# Reading a nanobody interface on HspQ

The nanobody studied here covers a patch of heat shock protein HspQ, from Alphaproteobacteria, where strands and loops meet a short helical stretch. The surface mixes exposed aromatic rings with polar and charged side chains.

Target sequence: MESAKFGIGERVVHRLFKFSGIIIDVDPEFNNDEQWWLSIPAEIRPKKQQPFYHLLAMNGDESYKAYVSEQNLLIDHNHMPFEHPDLEDYFEITNDGDLVLIDQSYN

Starting nanobody: EVQLVESGGGLVQPGGSLRLSCAASGGTVRTSIIGWFRQAPGKEREFVAAINSLAAVTAYADSVKGRFTISADNSKNTAYLQMNSLKPEDTAVYYCAKFSFAPKPDWGQGTLVTVSS

Predicted complex (target, then binder):
């Protein structure tokens, strides 16, 4: 298993369902309840041995949090603003428009 | 937050058709990713179909491709599962839910579909 393909602050889109998100945390492998994993339909149940990403997710103006396996994510090359209502709970937005995770800004 | 309620289940003969409804409130079907799932007695809940109406995306389990069609009617704020060519193995309680990959989906009571002579 190689390192995670995506990093915190990167914009991604779900391969199948096409909702978008900003990564706020990364687990190196599946780190949630076994019962949650078993609740995912077997036909699309992801492998546990891959990075899983915590997302600030959006579909249109619908906002939520999601937990998504690496195999189901692609880089989102959309340049339109990502206006999730919780974005500034996790990131400072620099003058250049970059997202810096709040805990890292203490350095 | 959107709330979803299933209806339309019943008894149908093999080869028959049935349309299930998933009515939304507290949000809109257009911006919600809606999934249909089913659970037969003694089996795990399994994915059937999902729709993201905004992105014009549908997905289906292999076992139902070509027989089932998921759709949405935004004017009625309702998603539908059209089930054609029904087989006894389609017998299950059918659930609709927001397909958000949240930690714990909030499953409703579902709607029973029985395919039997």
């Amino acid at each position: 298993m190689e390192s995670a393909k995506f990093g915190i602050g990167e914009r991604v889109v779900h391969r199948l369902f096409k909702f978008s998100g900003i990564i706020i945390d990364v687990d190196p492998e599946f780190n949630n309840d076994e019962q949650w994993w078993l609740s995912i339909p077997a036909e699309i149940r992801p492998k546990k041995q891959q990075p899983f990403y915590h997302l600030l997710a959006m579909n249109g103006d619908e906002s939520y949090k999601a937990y998504v396996s690496e195999q189901n994510l692609l880089i989102d090359h959309n340049h339109m603003p990502f206006e999730h209502p919780d974005l500034e709970d996790y990131f400072e937005i620099t003058n250049d428009g970059d997202l810096v995770l709040i805990d890292q800004s203490y350095n | 937050e959107v709330q979803l309620v299933e209806s339309g289940g019943g008894l149908v003969q093999p080869g028959g058709s049935l349309r299930l409804s998933c009515a939304a409130s507290g949000g809109t079907v257009r911006t919600s990713i809606i999934g249909w799932f089913r659970q037969a007695p003694g089996k795990e809940r399994e994915f059937v179909a999902a729709i993201n109406s905004l992105a014009a995306v549908t997905a289906y389990a292999d076992s139902v491709k070509g027989r089932f069609t998921i759709s949405a009617d935004n004017s009625k704020n309702t998603a539908y599962l059209q089930m054609n060519s029904l087989k006894p193995e389609d017998t299950a309680v059918y659930y609709c839910a927001k397909f958000s990959f949240a930690p714990k989906p909030d499953w409703g009571q579902g709607t029973l579909v029985t395919v039997s002579s």

All structures and binding effects are predictions from computer-built interfaces, not measurements. Numbering is sequential along each chain rather than by an antibody scheme. Each variant is compared with the parent sequence, the best design so far, and mutations are always in the binder.

## 1. L54F and F101Y

Leu54 in CDR2 rests on target Asn59, and Phe101 in CDR3 on target His14, Phe17 and Phe19. What does enlarging both do?

Result: Predicted affinity is essentially unchanged, and the parent stays. Phe54 adds target Gly60, while Tyr101 hydrogen-bonds to His14 and reaches Ala66. These extra contacts bring no evident gain.

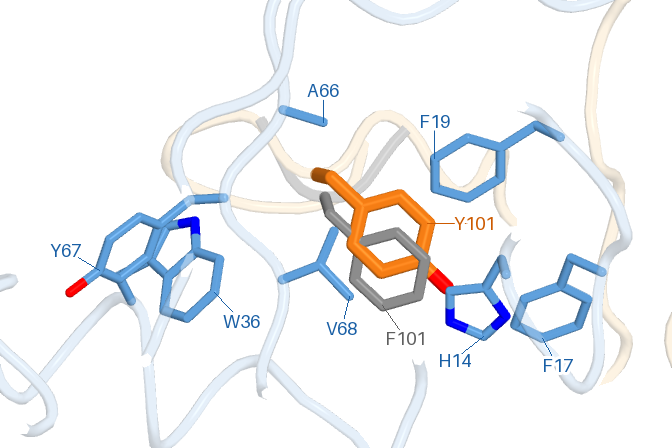
F101Y, with the old side chain gray, the new one orange, and target residues including His14, Phe17 and Phe19 blue. Here and below, any dashes link polar atoms that lie close in one sampled model; the text follows the consensus of the predictions, so the two can differ.

## 2. I33R and F99H

Ile33 in CDR1 lies against target Phe17 and Phe19, and Phe99 in CDR3 also meets Phe17. How do more polar replacements fare?

Result: The variant is a far poorer predicted binder, with no reliable pose. Charge and polarity probably suit these greasy rings badly, though either mutation could be responsible.

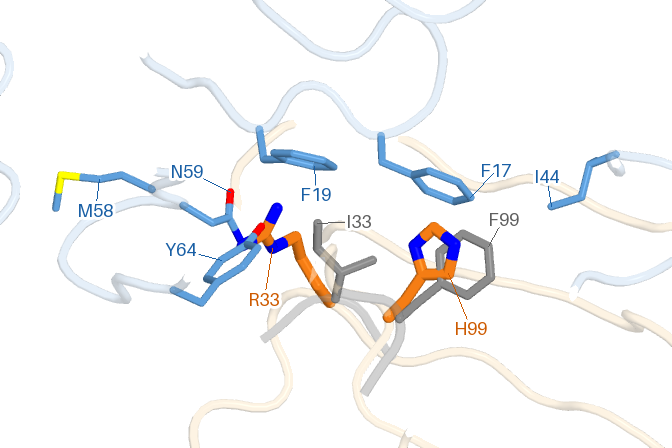
I33R and F99H laid onto the parent's pose, near target Phe17 and Phe19.

## 3. N52F

Asn52 in CDR2 hydrogen-bonds to target Asn59 and the backbone of Phe17. What if a ring replaces its amide?

Result: Predicted affinity decreases sharply, and the model cannot place the binder with confidence. Phenylalanine's side chain can make neither bond and may crowd the site.

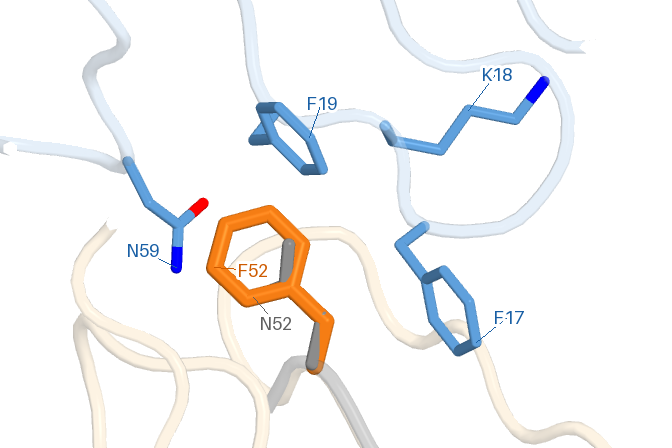
N52F laid onto the parent's pose, near target Phe17 and Asn59.

## 4. P103V

Pro103 in CDR3 only grazes target Asn32 and Trp36. What changes with valine?

Result: The mutation is computed to be favorable and enters the parent sequence. Val103 makes a backbone hydrogen bond to target Trp36. Removing proline frees a backbone NH and may let the loop settle differently. Binder Thr31 gains a hydrogen bond to target Glu62, Phe101 reaches target Ala66, and Lys104 meets target Ser39, while Ser100 leaves target Tyr64.

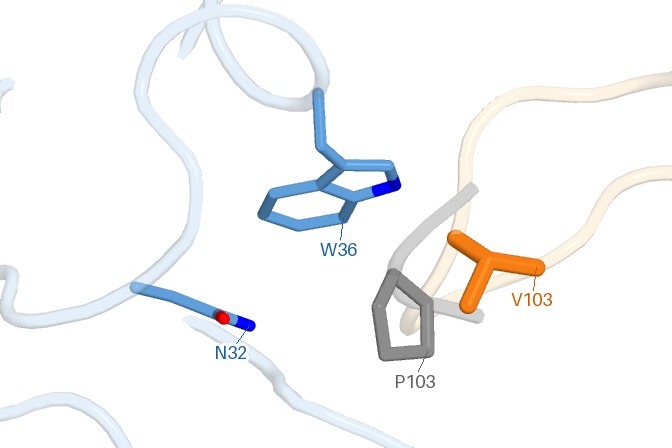
P103V beside target Asn32 and Trp36.

## 5. I33V and F101L

Ile33 and Phe101 share target Phe17 and Phe19; Phe101 also touches Ala66 and pairs backbones with target Tyr67. How do smaller hydrophobic residues compare?

Result: The variant scores far below the parent and yields no dependable pose. Trimming both side chains plausibly leaves the target's rings poorly covered.

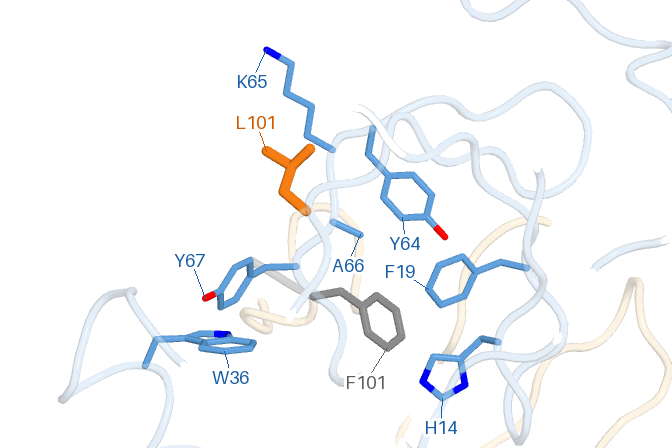
F101L laid onto the parent's pose, near target Phe19, Ala66 and Tyr67.

## 6. F99L and F101N

Both binder phenylalanines contact target Phe17, with Phe101 extending to Phe19 and Ala66. What follows when leucine and asparagine replace them?

Result: Predicted affinity decreases. Leu99 still meets Phe17, and binder Ala59 picks up target Leu16, but Asn101 keeps only the backbone bond to target Tyr67. Lost packing at 101 is a likely cause, though it is not isolated.

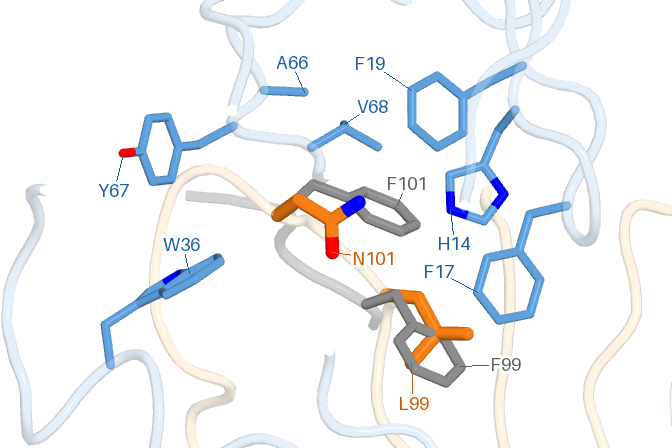
F101N and F99L near target Phe17, Phe19 and Tyr67.

## 7. K98R

Lys98 in CDR3 forms a salt bridge with target Glu62. How does the other strongly basic residue do?

Result: Arginine is computed to be strongly unfavorable, and no convincing pose emerges. Charge is conserved, so the size or geometry of the guanidinium group may be the problem.

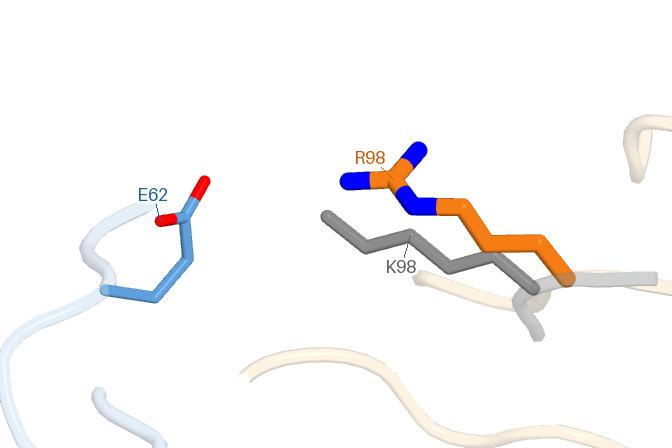
K98R beside target Glu62.

## 8. A50N and S100L

Ala50 in CDR2 sits against target Phe17, while Ser100 in CDR3 brushes target Trp36. What does added bulk bring?

Result: This is a poorer predicted binder. Asn50 still touches Phe17, Leu100 finds no lasting partner, and the pose shifts. Binder Ala102 gains a backbone bond to Trp36, but Thr31 loses its bond to target Glu62 and Phe101 leaves target Ala66. Either larger side chain could be displacing the binder.

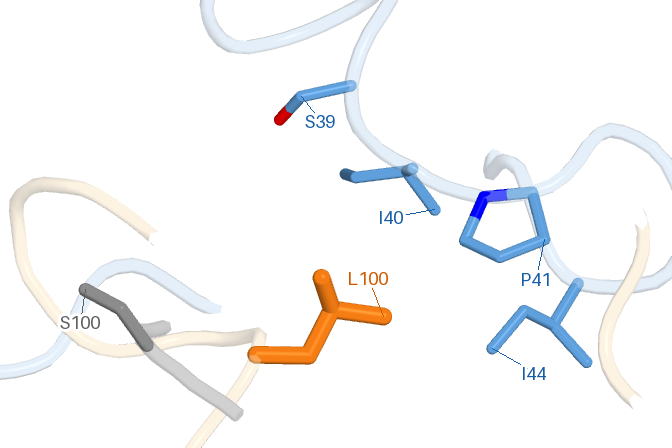
S100L near target Ser39, Ile40, Pro41 and Ile44.

## 9. S32D and K98Y

Ser32 in CDR1 lightly touches target Asn59 and Glu62, the salt-bridge partner of Lys98. What happens with an acid and an aromatic here?

Result: Predicted affinity falls steeply, leaving no trustworthy pose. Tyrosine cannot form the salt bridge, and aspartate may repel Glu62; their effects cannot be separated.

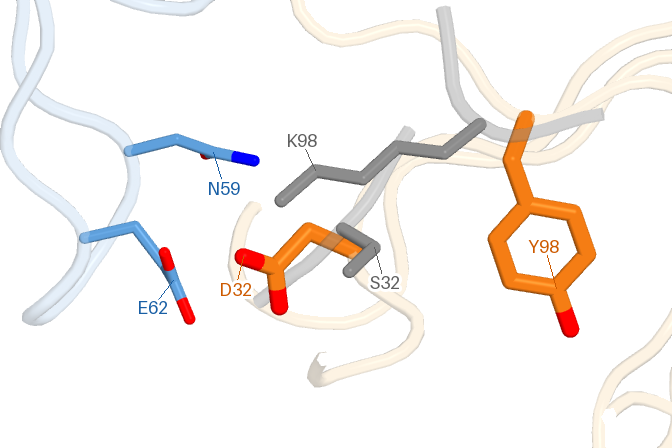
S32D and K98Y near target Asn59 and Glu62.

## 10. L54V and K104S

Leu54 contacts target Asn59, and Lys104 in CDR3 leans on target Ser39. What comes of shortening both?

Result: The variant scores above the parent and replaces it. Val54 contacts target Asn59 and Gly60, and Ser104 hydrogen-bonds to the backbone of target Gln35 and Trp36. Binder Arg30 gains a salt bridge with target Asp61, and Thr31 nestles against target Glu62. Shorter side chains may allow a closer fit, but neither mutation can claim the credit alone.

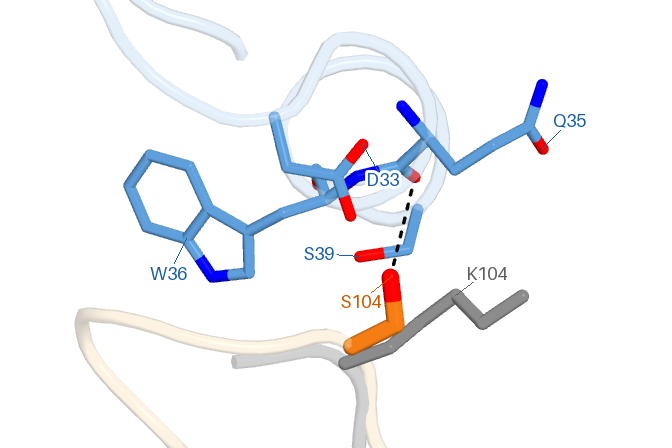
K104S near target Gln35, Trp36 and Ser39.

## 11. A50T

The methyl group of Ala50 touches target Phe17. How does a branched side chain fare there?

Result: Threonine is computed to be unfavorable. It keeps the Phe17 contact, but framework Phe47 loses target Pro41, and Ser104 its bond to target Gln35. As with asparagine earlier, extra bulk or polarity at 50 may disturb the fit.

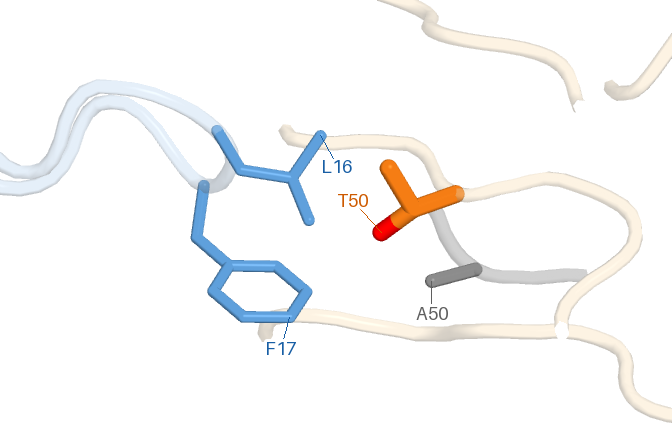
A50T beside target Leu16 and Phe17.

## 12. V54T and F101I

Val54 covers target Asn59 and Gly60, while Phe101 spans target Phe17, Phe19 and Ala66. What do threonine and isoleucine offer?

Result: The variant is a much poorer predicted binder. Thr54 loses Gly60. Ile101 touches target Phe19, Tyr64 and Ala66, but loses Phe17 and the backbone bond to Tyr67. A branched chain may substitute badly for a flat ring, though Thr54 could contribute.

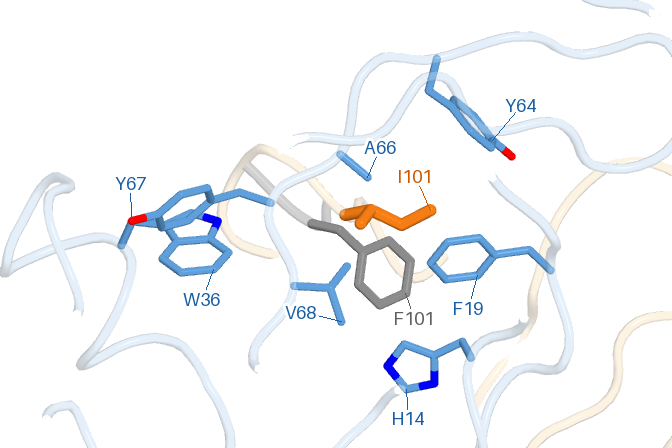
F101I near target Phe19, Tyr64 and Ala66.

## 13. T31H and A102W

Thr31 in CDR1 hydrogen-bonds to target Glu62 and, through its backbone, to Asn59. Ala102 in CDR3 skims target Asn32, Trp36 and Lys65. What do rings do at these positions?

Result: Predicted affinity decreases. His31 keeps the Asn59 bond and lies against target Asp61 and Glu62, but no longer hydrogen-bonds to Glu62. Trp102 gains a backbone bond to Trp36, while the binder's Arg30 salt bridge and Ser104's bond to target Gln35 disappear. The polar losses probably outweigh the gains.

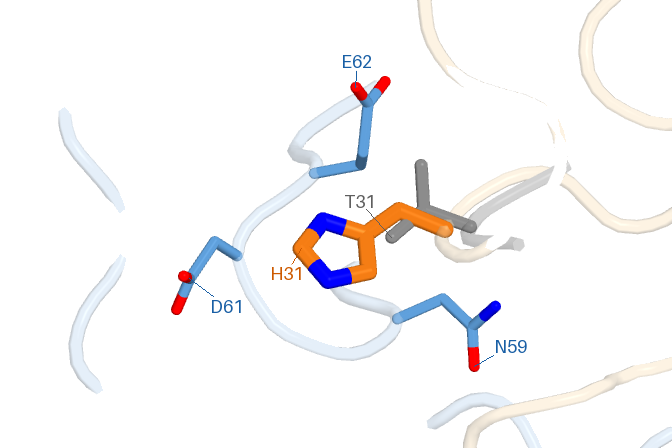
T31H near target Asn59, Asp61 and Glu62.

## 14. N52R

Asn52 still links target Asn59 and the Phe17 backbone. What about a longer hydrogen-bond donor?

Result: The variant scores far below the parent, without a credible pose. Together with phenylalanine, this suggests that the site needs asparagine's compact shape and bonding geometry.

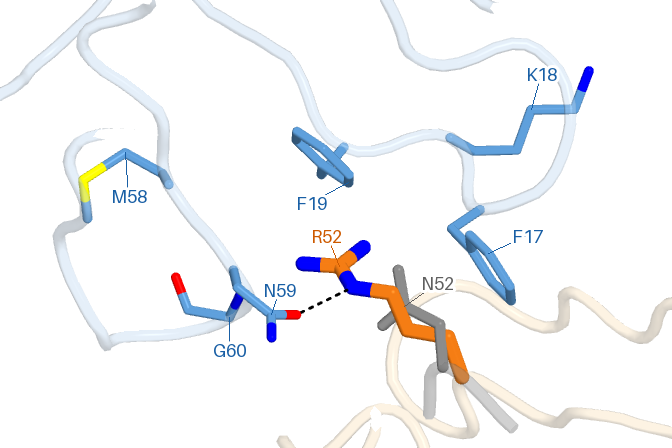
N52R laid onto the parent's pose, near target Phe17, Lys18 and Asn59.

## 15. F101W

Phe101 lies across target Phe17, Phe19 and Ala66, its backbone paired with Tyr67. What does a larger ring change?

Result: The variant scores level with the parent, which is retained. Trp101 keeps those contacts and adds target His14 and Tyr64. Binder Ala55 meets target Lys18, while Ser104 loses target Gln35. The site seems to accept a larger aromatic without rewarding it.

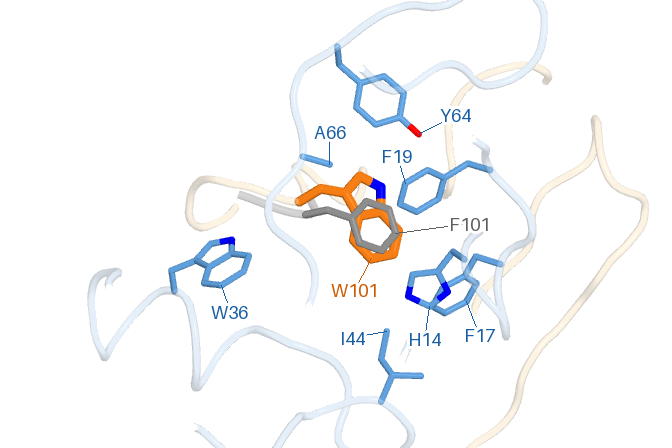
F101W near target His14, Phe17, Phe19 and Tyr64.

## 16. F99N and A102S

Phe99 rests on target Phe17, and Ala102 sits loosely by target Asn32, Trp36 and Lys65. How do small polar residues perform?

Result: The pair is computed to be unfavorable. Asn99 trades Phe17 for a hydrogen bond to target Glu62, and Ser102 touches target Tyr64 and makes a backbone bond to Trp36. Binder Val103 engages Lys65 and Ala59 meets Phe17, but Arg30 loses its salt bridge. The new contacts may not repay the lost ring packing and charge pair.

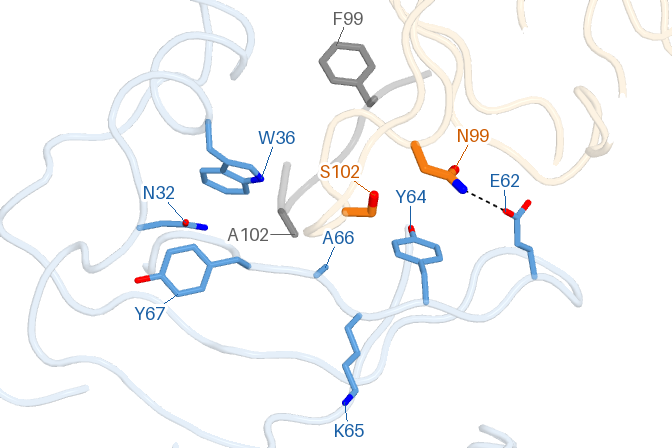
A102S and F99N near target Trp36, Glu62 and Tyr64.

## 17. S100K and A102G

Ser100 and Ala102 make only glancing contacts, both with target Trp36 and Ala102 also with Asn32 and Lys65. What happens when one grows and the other shrinks?

Result: Predicted affinity increases, and both mutations are kept. Lys100 merely brushes target Lys65, while Gly102 makes a backbone bond to Asn32. Binder Ala55 meets target Lys18 and Val57 meets target Phe17, although Ser104 loses target Gln35. Glycine's flexibility may help the loop settle, but its effect is not isolated, and the contacts show no clear role for lysine.

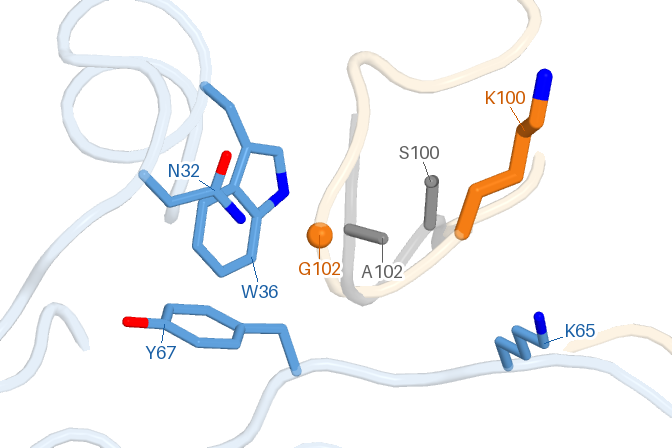
A102G and S100K near target Asn32, Trp36 and Lys65.

## What the predictions favor

The best design carries L54V, S100K, A102G, P103V and K104S. It is a far better predicted binder than the start, with a moderately confident interface.

Final nanobody: EVQLVESGGGLVQPGGSLRLSCAASGGTVRTSIIGWFRQAPGKEREFVAAINSVAAVTAYADSVKGRFTISADNSKNTAYLQMNSLKPEDTAVYYCAKFKFGVSPDWGQGTLVTVSS

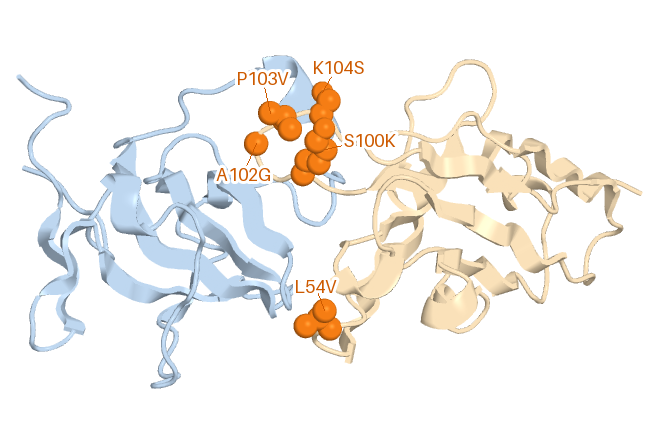
The final complex, with the target pale blue, the binder pale orange, and side chains that differ from the start as orange spheres.

The predictions favor hydrophobic cover for target Phe17 and Phe19: binder Ile33, Phe99, a small Ala50 and an aromatic at 101. Framework Phe37 and Phe47 cover target Pro41.

The polar anchors appear to need a precise fit: binder Asn52 for target Asn59 and the Phe17 backbone, and Lys98 and Thr31 for target Glu62, with Arg30 pairing with target Asp61. Near target Asn32 and Trp36, the favored CDR3 offers backbone hydrogen bonds, using glycine at 102, valine rather than proline at 103, and serine at 104.

The computed results argue against larger residues at 50 and 52, and against replacing Lys98, even with arginine. They also discourage giving up the rings at 99 and 101, although those losses always came in paired mutations.